Biochemist: The target is a DUF3037 domain-containing protein, and its partner is a 91-residue minibinder.

Target sequence: MPARCSFDYAIVRVVPRVEREEFVNAGVILFCLAQDFLAARVELDRERVRALFPGVDLPLVEEHLAALSRVAAGGEGSGPIGGLSLRERFHWLVAPRSTVIQVGPVHSGVCEVPAQALEKLLDRMVRTAPDPRR

Starting design: REFPEEEIVRRVRFKDKKGNDVEIAARRVKLKGKEYLEIYVKAVSKRGYEASANAVVPDEKQFDEAVEAYKNSKPFKSADGIPIMFAFDDQ

Computed backbone of the complex, before any changes:
Amino acid sequence: MPARCSFDYAIVRVVPRVEREEFVNAGVILFCLAQDFLAARVELDRERVRALFPGVDLPLVEEHLAALSRVAAGGEGSGPIGGLSLRERFHWLVAPRSTVIQVGPVHSGVCEVPAQALEKLLDRMVRTAPDPRR
Amino acid sequence: REFPEEEIVRRVRFKDKKGNDVEIAARRVKLKGKEYLEIYVKAVSKRGYEASANAVVPDEKQFDEAVEAYKNSKPFKSADGIPIMFAFDDQ
């Protein structure tokens, strides 16, 4: 049986107008030291973000979200942070920001397979069923 | 995150095109043996709401490019590609 490991994660938020503090969840960053796992997966619901602010520059937001995934993966082309250890990259990625792209608090959990834990978090926290109109 | 005052090697303050007060401070950091500038960018809107973030740029030339971008209310793409975007805009 695969060993269970602890992981840390944070939710990525898009805040189209910072002073209003309204946001849409748009990704998950997950780190598991025991299995040398770090990934940031982003999924932007353009319709929900436009509902908060129709004037948002969605292509620019998506480009910025994609950079989180590149830094988490590391390797060639991921910039100077992407060359650091997994723990250092995680700490940079989840550092508090109060800009259009923010990260929520860090939480912990236990899993056998971090990639599956990440997928489950995406399903629960980022991919929500459309709210029926009433 | 703000830096200790004694670590700051560059600091610039200005008002951008939308009337926000912007401060950019830099300190030297070494990442894998190579020197970079870590920058802290803080914007305060006309109504007093704050936003801030940190980024890494390779040198003072890119620091100057960041200053010019923010003076013009334009986004800046750091060396790691993670941007600092402010959107206070009710103007």

What is the site like?

Structural biologist: It combines target helices, carrying Glu19, Leu60, Glu63, His64 and Trp92, with loops around Pro80 and from Arg97 to Val100. All structures and binding effects here are computed estimates that experiments would have to confirm.

Biochemist: The first trial gives the binder tyrosine in place of Leu31, tyrosine in place of Glu50 and glutamate in place of Asp80. What happens?

Structural biologist: Predicted binding is much weaker. Originally, Leu31 rests on the target's Pro80 and Leu84, Asp80 touches its Ile81, and Glu50 only grazes it. The mutant cannot be placed reliably, so contacts offer no explanation. The starting sequence remains the working design.

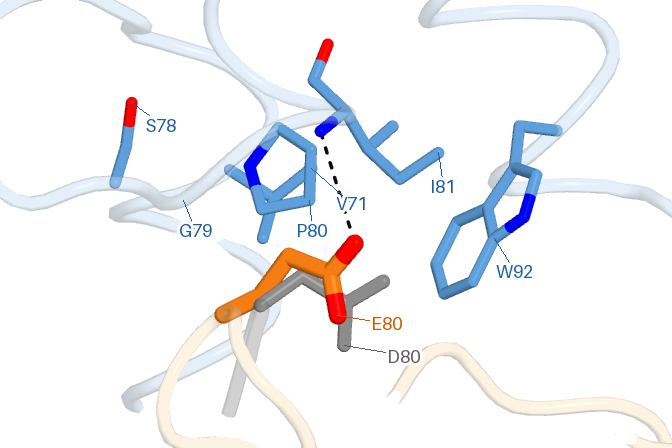
Glutamate in place of Asp80 near target Pro80 and Ile81, with the old side chain gray, the new orange and the target blue. Each close-up shows one of several predicted models, with close polar atoms joined by dashes; the text counts only contacts that most of the models share.

Biochemist: What about isoleucine in place of Val29, threonine in place of Ala53 and serine in place of Gln62?

Structural biologist: This is expected to be a stronger binder. Ala53 simply lies against the target's Arg97, whereas threonine, with its hydroxyl and methyl, hydrogen-bonds to Arg97 and also reaches Thr99. Positions 29 and 62 make no lasting contact, so threonine is the likeliest cause, though it isn't tested alone. All three mutations enter the working design.

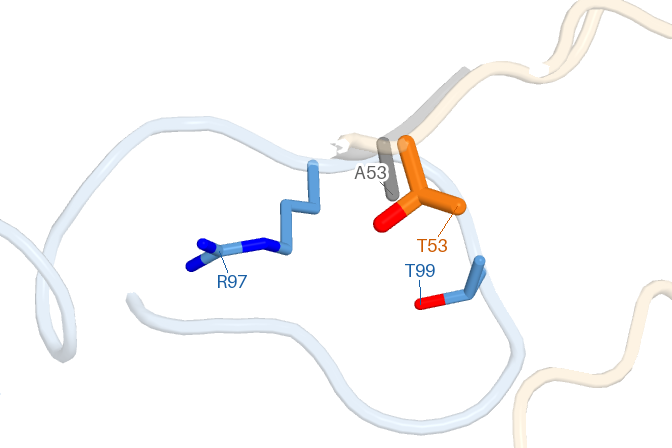
Threonine in place of Ala53, with target Arg97 and Thr99.

Biochemist: And aspartate in place of Thr53, with glutamate in place of Asn54?

Structural biologist: The modelled interaction gets weaker. Asp53 trades the hydrogen bond for a salt bridge with the target's Arg97, while position 54 stays peripheral and binder Val56 loses target Trp92. Perhaps the ion pair doesn't repay the cost of stripping water from the charges. Neither mutation stays.

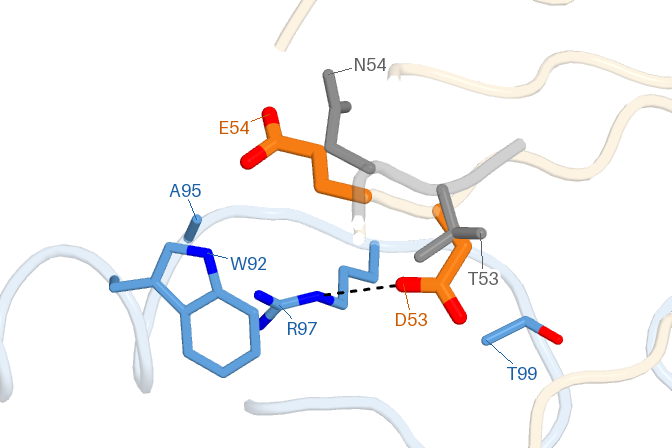
Aspartate in place of Thr53 and glutamate in place of Asn54, near target Arg97 and Thr99.

Biochemist: How does leucine in place of Ala51 fare?

Structural biologist: It is a far poorer predicted binder. Alanine sits against the target's Ser98. Leucine also reaches Val18, but binder Phe88 loses that residue, and Thr53 no longer packs against target Arg97. The extra bulk probably displaces its neighbours, so alanine stays.

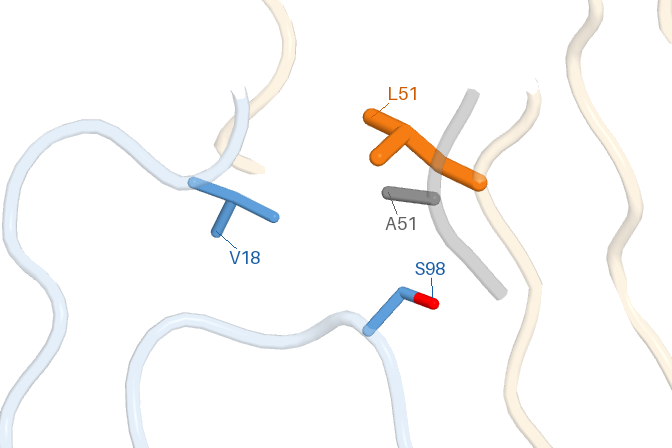
Leucine in place of Ala51, with target Val18 and Ser98.

Biochemist: Next is isoleucine in place of Val57 and tryptophan in place of Met85.

Structural biologist: Predicted binding is stronger. Methionine, in a binder loop, touches the target's Leu60 and Val100. Tryptophan keeps those, adds Val61 and hydrogen-bonds to His64, although binder Ala87 loses its backbone bond to target Val18. A broad ring with an NH plausibly suits this greasy patch with a polar edge. Ile57 makes no stable contact but could help indirectly, and both are carried forward.

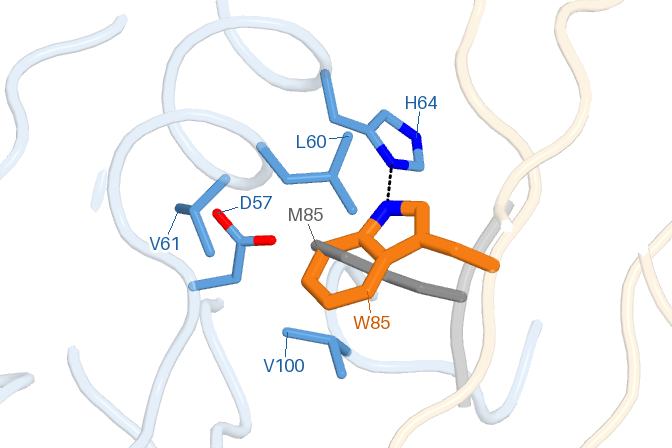
Tryptophan in place of Met85, with target Leu60, Val61, His64 and Val100.

Biochemist: What comes of tyrosine in place of Leu31 with glutamate in place of Lys77?

Structural biologist: The modelled interaction gets much weaker. Tyrosine retains leucine's contacts with target Pro80 and Leu84, but Lys77's salt bridge to the target's Glu63 becomes a meeting of like charges. Binder Trp85 also loses its hydrogen bond. Repulsion is a reasonable suspect, without clearing tyrosine, and both are dropped.

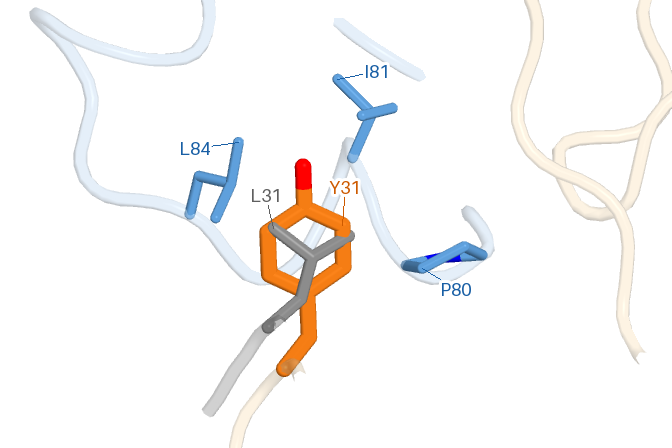
Tyrosine in place of Leu31, with target Pro80, Ile81 and Leu84.

Biochemist: Take threonine in place of Arg1, tyrosine in place of Asp80 and phenylalanine in place of Ile82.

Structural biologist: That is expected to be a much weaker binder. Tyr80 still lies along the target's Pro80 loop but lacks aspartate's hydrogen bond to the Ile81 backbone. Phe82 gives up target His64 and Val71 for Leu68 and Trp92, and binder Thr53 loses Arg97. Position 1 stays clear of the target, so the rings may be disturbing the fit. None is kept.

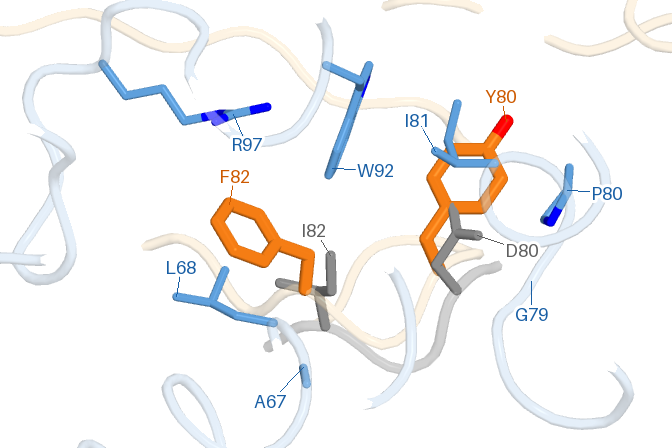
Tyrosine in place of Asp80 and phenylalanine in place of Ile82, near target Leu68, Ile81 and Trp92.

Biochemist: And histidine in place of Leu31, glutamine in place of Glu38 and valine in place of Ala79?

Structural biologist: Predicted binding is far weaker. In the working design, Leu31 and Ala79 both touch the target's Pro80, and Glu38 skims its Trp92. Added polarity or bulk beside that proline might be unwelcome, but with no dependable model of the complex that is a guess. The set is discarded.

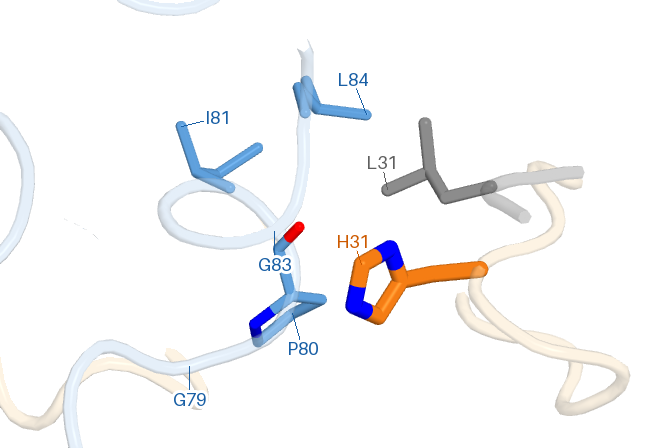
Histidine in place of Leu31, with target Pro80 and Leu84.

Biochemist: What about isoleucine in place of Arg1, methionine in place of Tyr36 and lysine in place of Glu50?

Structural biologist: It is a poorer predicted binder. Methionine touches target Pro80 as tyrosine does, and positions 1 and 50 are marginal. The hydrogen bond to target Arg97 passes from binder Thr53 to Asn54. These shifts don't clearly explain the decline, and the working design stands.

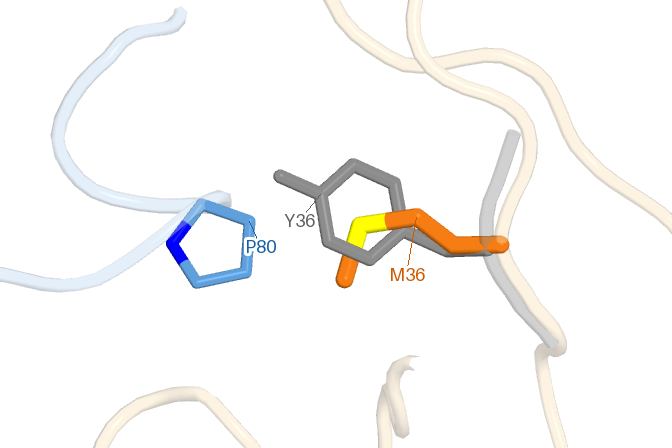
Methionine in place of Tyr36, with target Pro80.

Biochemist: Then asparagine in place of Arg1, histidine in place of Tyr49 and lysine in place of Ala79?

Structural biologist: The modelled interaction gets far weaker. His49 preserves the contact with target Glu19, and position 1 remains uninvolved. Lys79, however, loses alanine's contact with target Pro80, and neighbouring Asp80 lets go of target Ile81. A long, charged side chain may unsettle this binder loop. All are rejected.

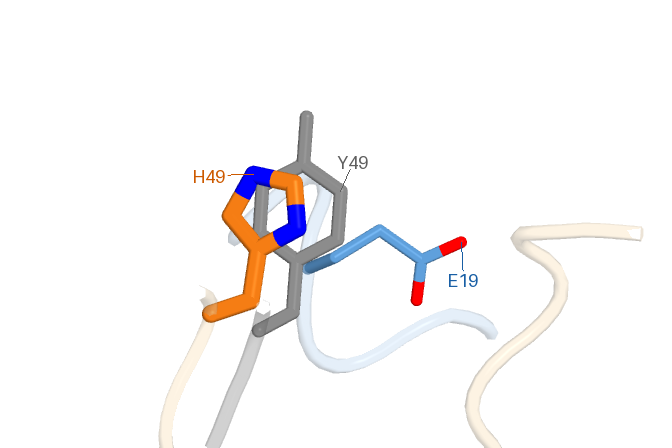
Histidine in place of Tyr49, with target Glu19.

Biochemist: How about alanine in place of Glu38 and leucine in place of Ile82?

Structural biologist: Predicted binding is much weaker. Ala38 gives up only a glancing contact. Ile82 fits against the target's His64, Ala67 and Val71, but leucine meets Trp92 instead, and binder Thr53 and Trp85 lose their hydrogen bonds. Since leucine is an isomer of isoleucine, branching may matter beyond greasiness. Neither mutation is retained.

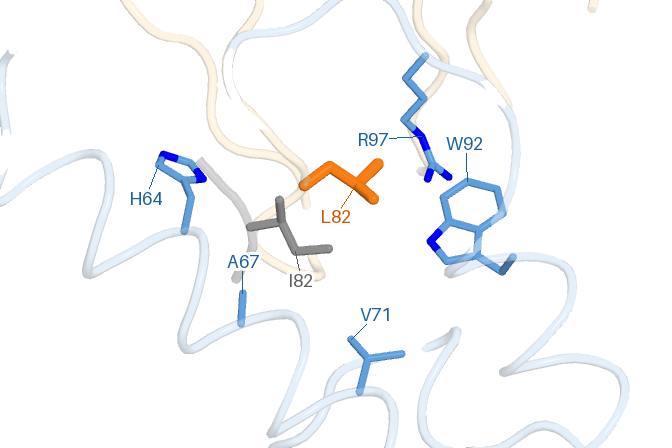
Leucine in place of Ile82, with target His64, Ala67, Val71 and Trp92.

Biochemist: What does aspartate in place of Ser78 do?

Structural biologist: It is a better predicted binder. Neither side chain holds a contact with the target, yet binder Asp80 gains target Val71 and a hydrogen bond to the Gly82 backbone, while binder Val56 regains Pro80. I infer an indirect effect on how the adjoining loop sits. Asp78 joins the working design.

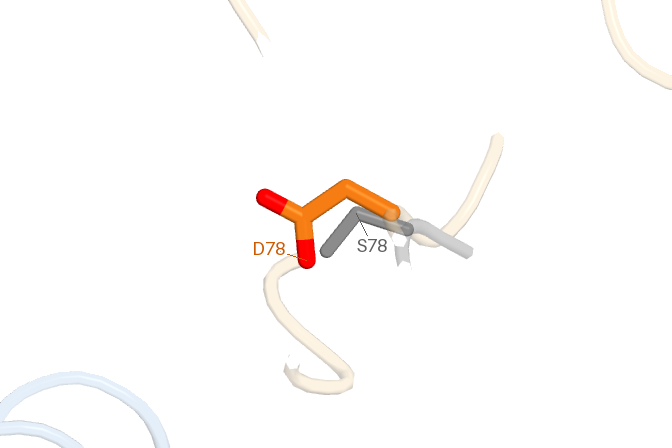
Aspartate in place of Ser78, with no target residue near enough to draw.

Biochemist: And tyrosine in place of Ser52?

Structural biologist: Predicted binding is essentially unchanged. The backbone pairing with the target's Ser98 persists, and the ring adds contact from Pro96 to Ser98 without evident benefit. This strand position seems to work mainly through its backbone, and serine remains.

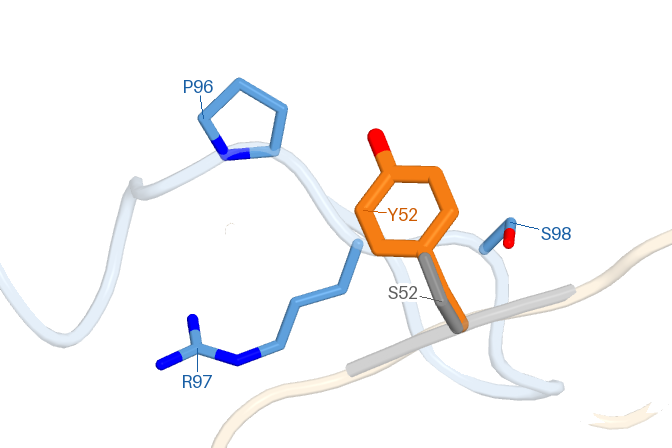
Tyrosine in place of Ser52, with target Pro96, Arg97 and Ser98.

Biochemist: What about serine in place of Lys32 and lysine in place of Tyr36?

Structural biologist: This is expected to be a weaker binder. Serine loses the hydrogen bond to the target's Gly83 backbone, probably for lack of reach, and Lys36 only brushes the Pro80 that tyrosine covers. Either loss could matter, and both mutations are left out.

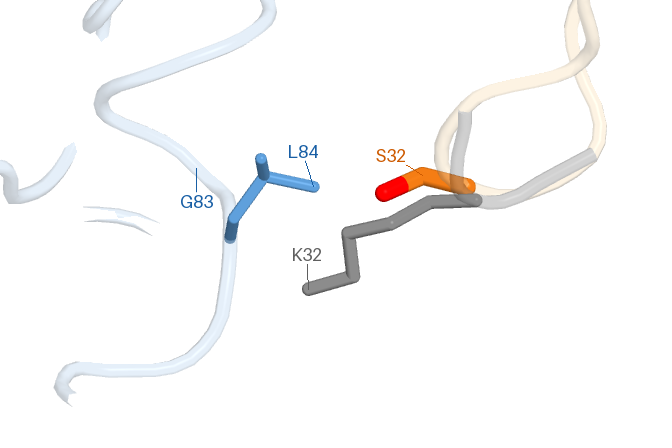
Serine in place of Lys32, with target Gly83 and Leu84.

Biochemist: Now proline in place of Asn54, glycine in place of Asp80 and glutamate in place of Asp89.

Structural biologist: The modelled interaction gets much weaker. Glu89 preserves the salt bridges to target Arg17 and Arg20, but glycine forfeits Asp80's hydrogen bonds to the backbone of target Ile81 and Gly82. Proline, though peripheral, may distort its strand, and Thr53 next door loses its bond to target Arg97. None goes forward.

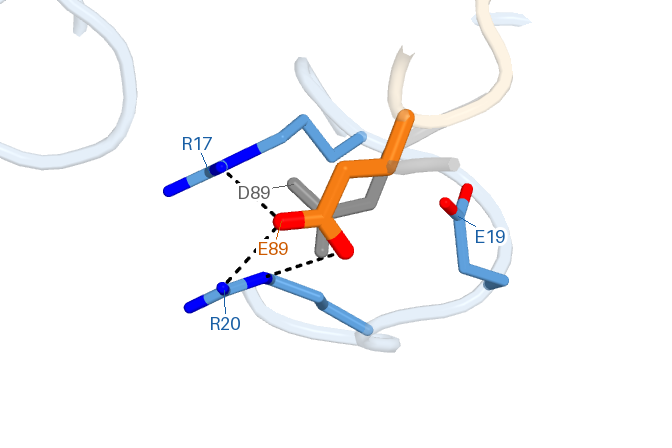
Glutamate in place of Asp89, with target Arg17, Glu19 and Arg20.

Biochemist: And glutamine in place of Lys32 with aspartate in place of Ala87?

Structural biologist: Predicted binding is weaker. Glutamine maintains the bond to target Gly83. Asp87 loses alanine's backbone pairing with target Val18, and binder Phe88 and Asp89 no longer pack against Glu19. A charge near the nonpolar target Pro16 and Val100 may loosen this tail, and the pair is set aside.

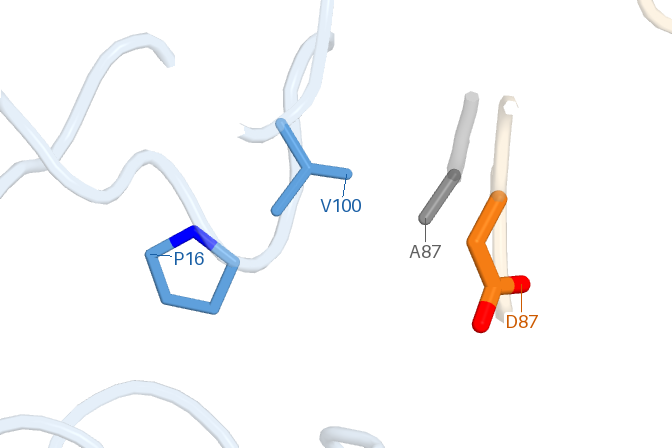
Aspartate in place of Ala87, with target Pro16 and Val100.

Biochemist: What follows from histidine in place of Tyr36, serine in place of Asp80 and valine in place of Ile82?

Structural biologist: It is a poorer predicted binder. Histidine still meets target Pro80. Serine swaps aspartate's hold on that loop for a bond to the target's Ser78 backbone, and valine keeps His64 and Ala67 but misses Val71. Both smaller residues seem to underfill the site, so the working design is unchanged.

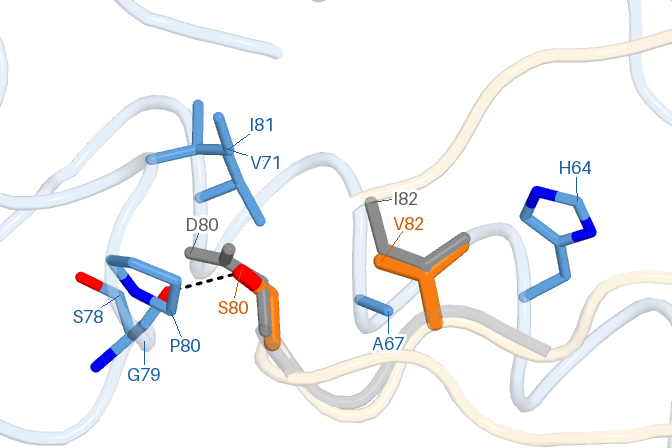
Serine in place of Asp80 and valine in place of Ile82, near target Ala67, Val71 and Ser78.

Biochemist: And glycine in place of Thr53, leucine in place of Pro83 and aspartate in place of Trp85?

Structural biologist: Predicted binding is far weaker. Glycine loses the bond to target Arg97, and leucine loses Glu63. Aspartate pairs with the target's Val100 backbone but abandons Leu60, Val61 and His64, as might be expected of a small, charged residue at a greasy patch. The blame cannot be divided, and none is adopted.

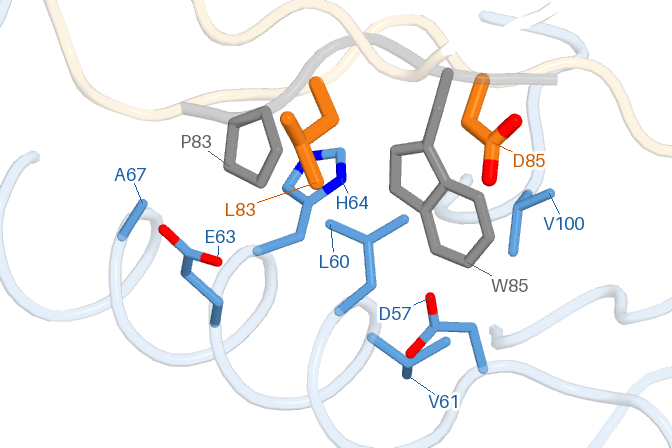
Aspartate in place of Trp85 and leucine in place of Pro83, near target Leu60, His64 and Val100.

Biochemist: Which design comes out best overall?

Structural biologist: The one carrying Ile29, Thr53, Ile57, Ser62, Asp78 and Trp85. It is expected to be a much stronger binder than the start, and its interface is modelled with confidence.

Final design: REFPEEEIVRRVRFKDKKGNDVEIAARRIKLKGKEYLEIYVKAVSKRGYEASTNAVIPDEKSFDEAVEAYKNSKPFKDADGIPIWFAFDDQ

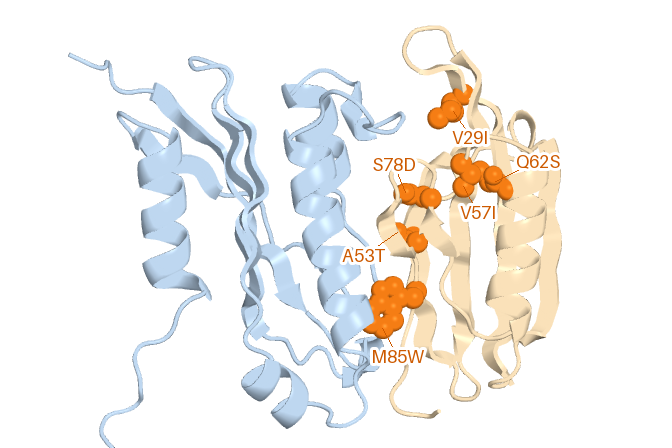
The final complex, with the target pale blue, the binder pale orange and side chains that differ from the start as orange spheres.

Biochemist: So what does this target want from a binder?

Structural biologist: The predictions favor a large aromatic hydrogen-bond donor at binder position 85, against target Leu60, Val61, His64 and Val100, and isoleucine at 82, against Ala67 and Val71. The target's Pro80 loop suits nonpolar cover from Leu31, Tyr36, Val56 and Ala79, with Lys32 and Asp80 bonding to its backbone and Asp78 helping indirectly. Binder Thr53 complements target Arg97, Lys77 pairs with Glu63, and an acid at 89 meets Arg17 and Arg20. Binder positions 52 and 87 supply backbone pairing.

The predictions argue against bulk at 51 and, less certainly because those mutations come in groups, against replacing Asp80 or Ile82, enlarging Ala79, or putting acids at 53, 77, 85 or 87.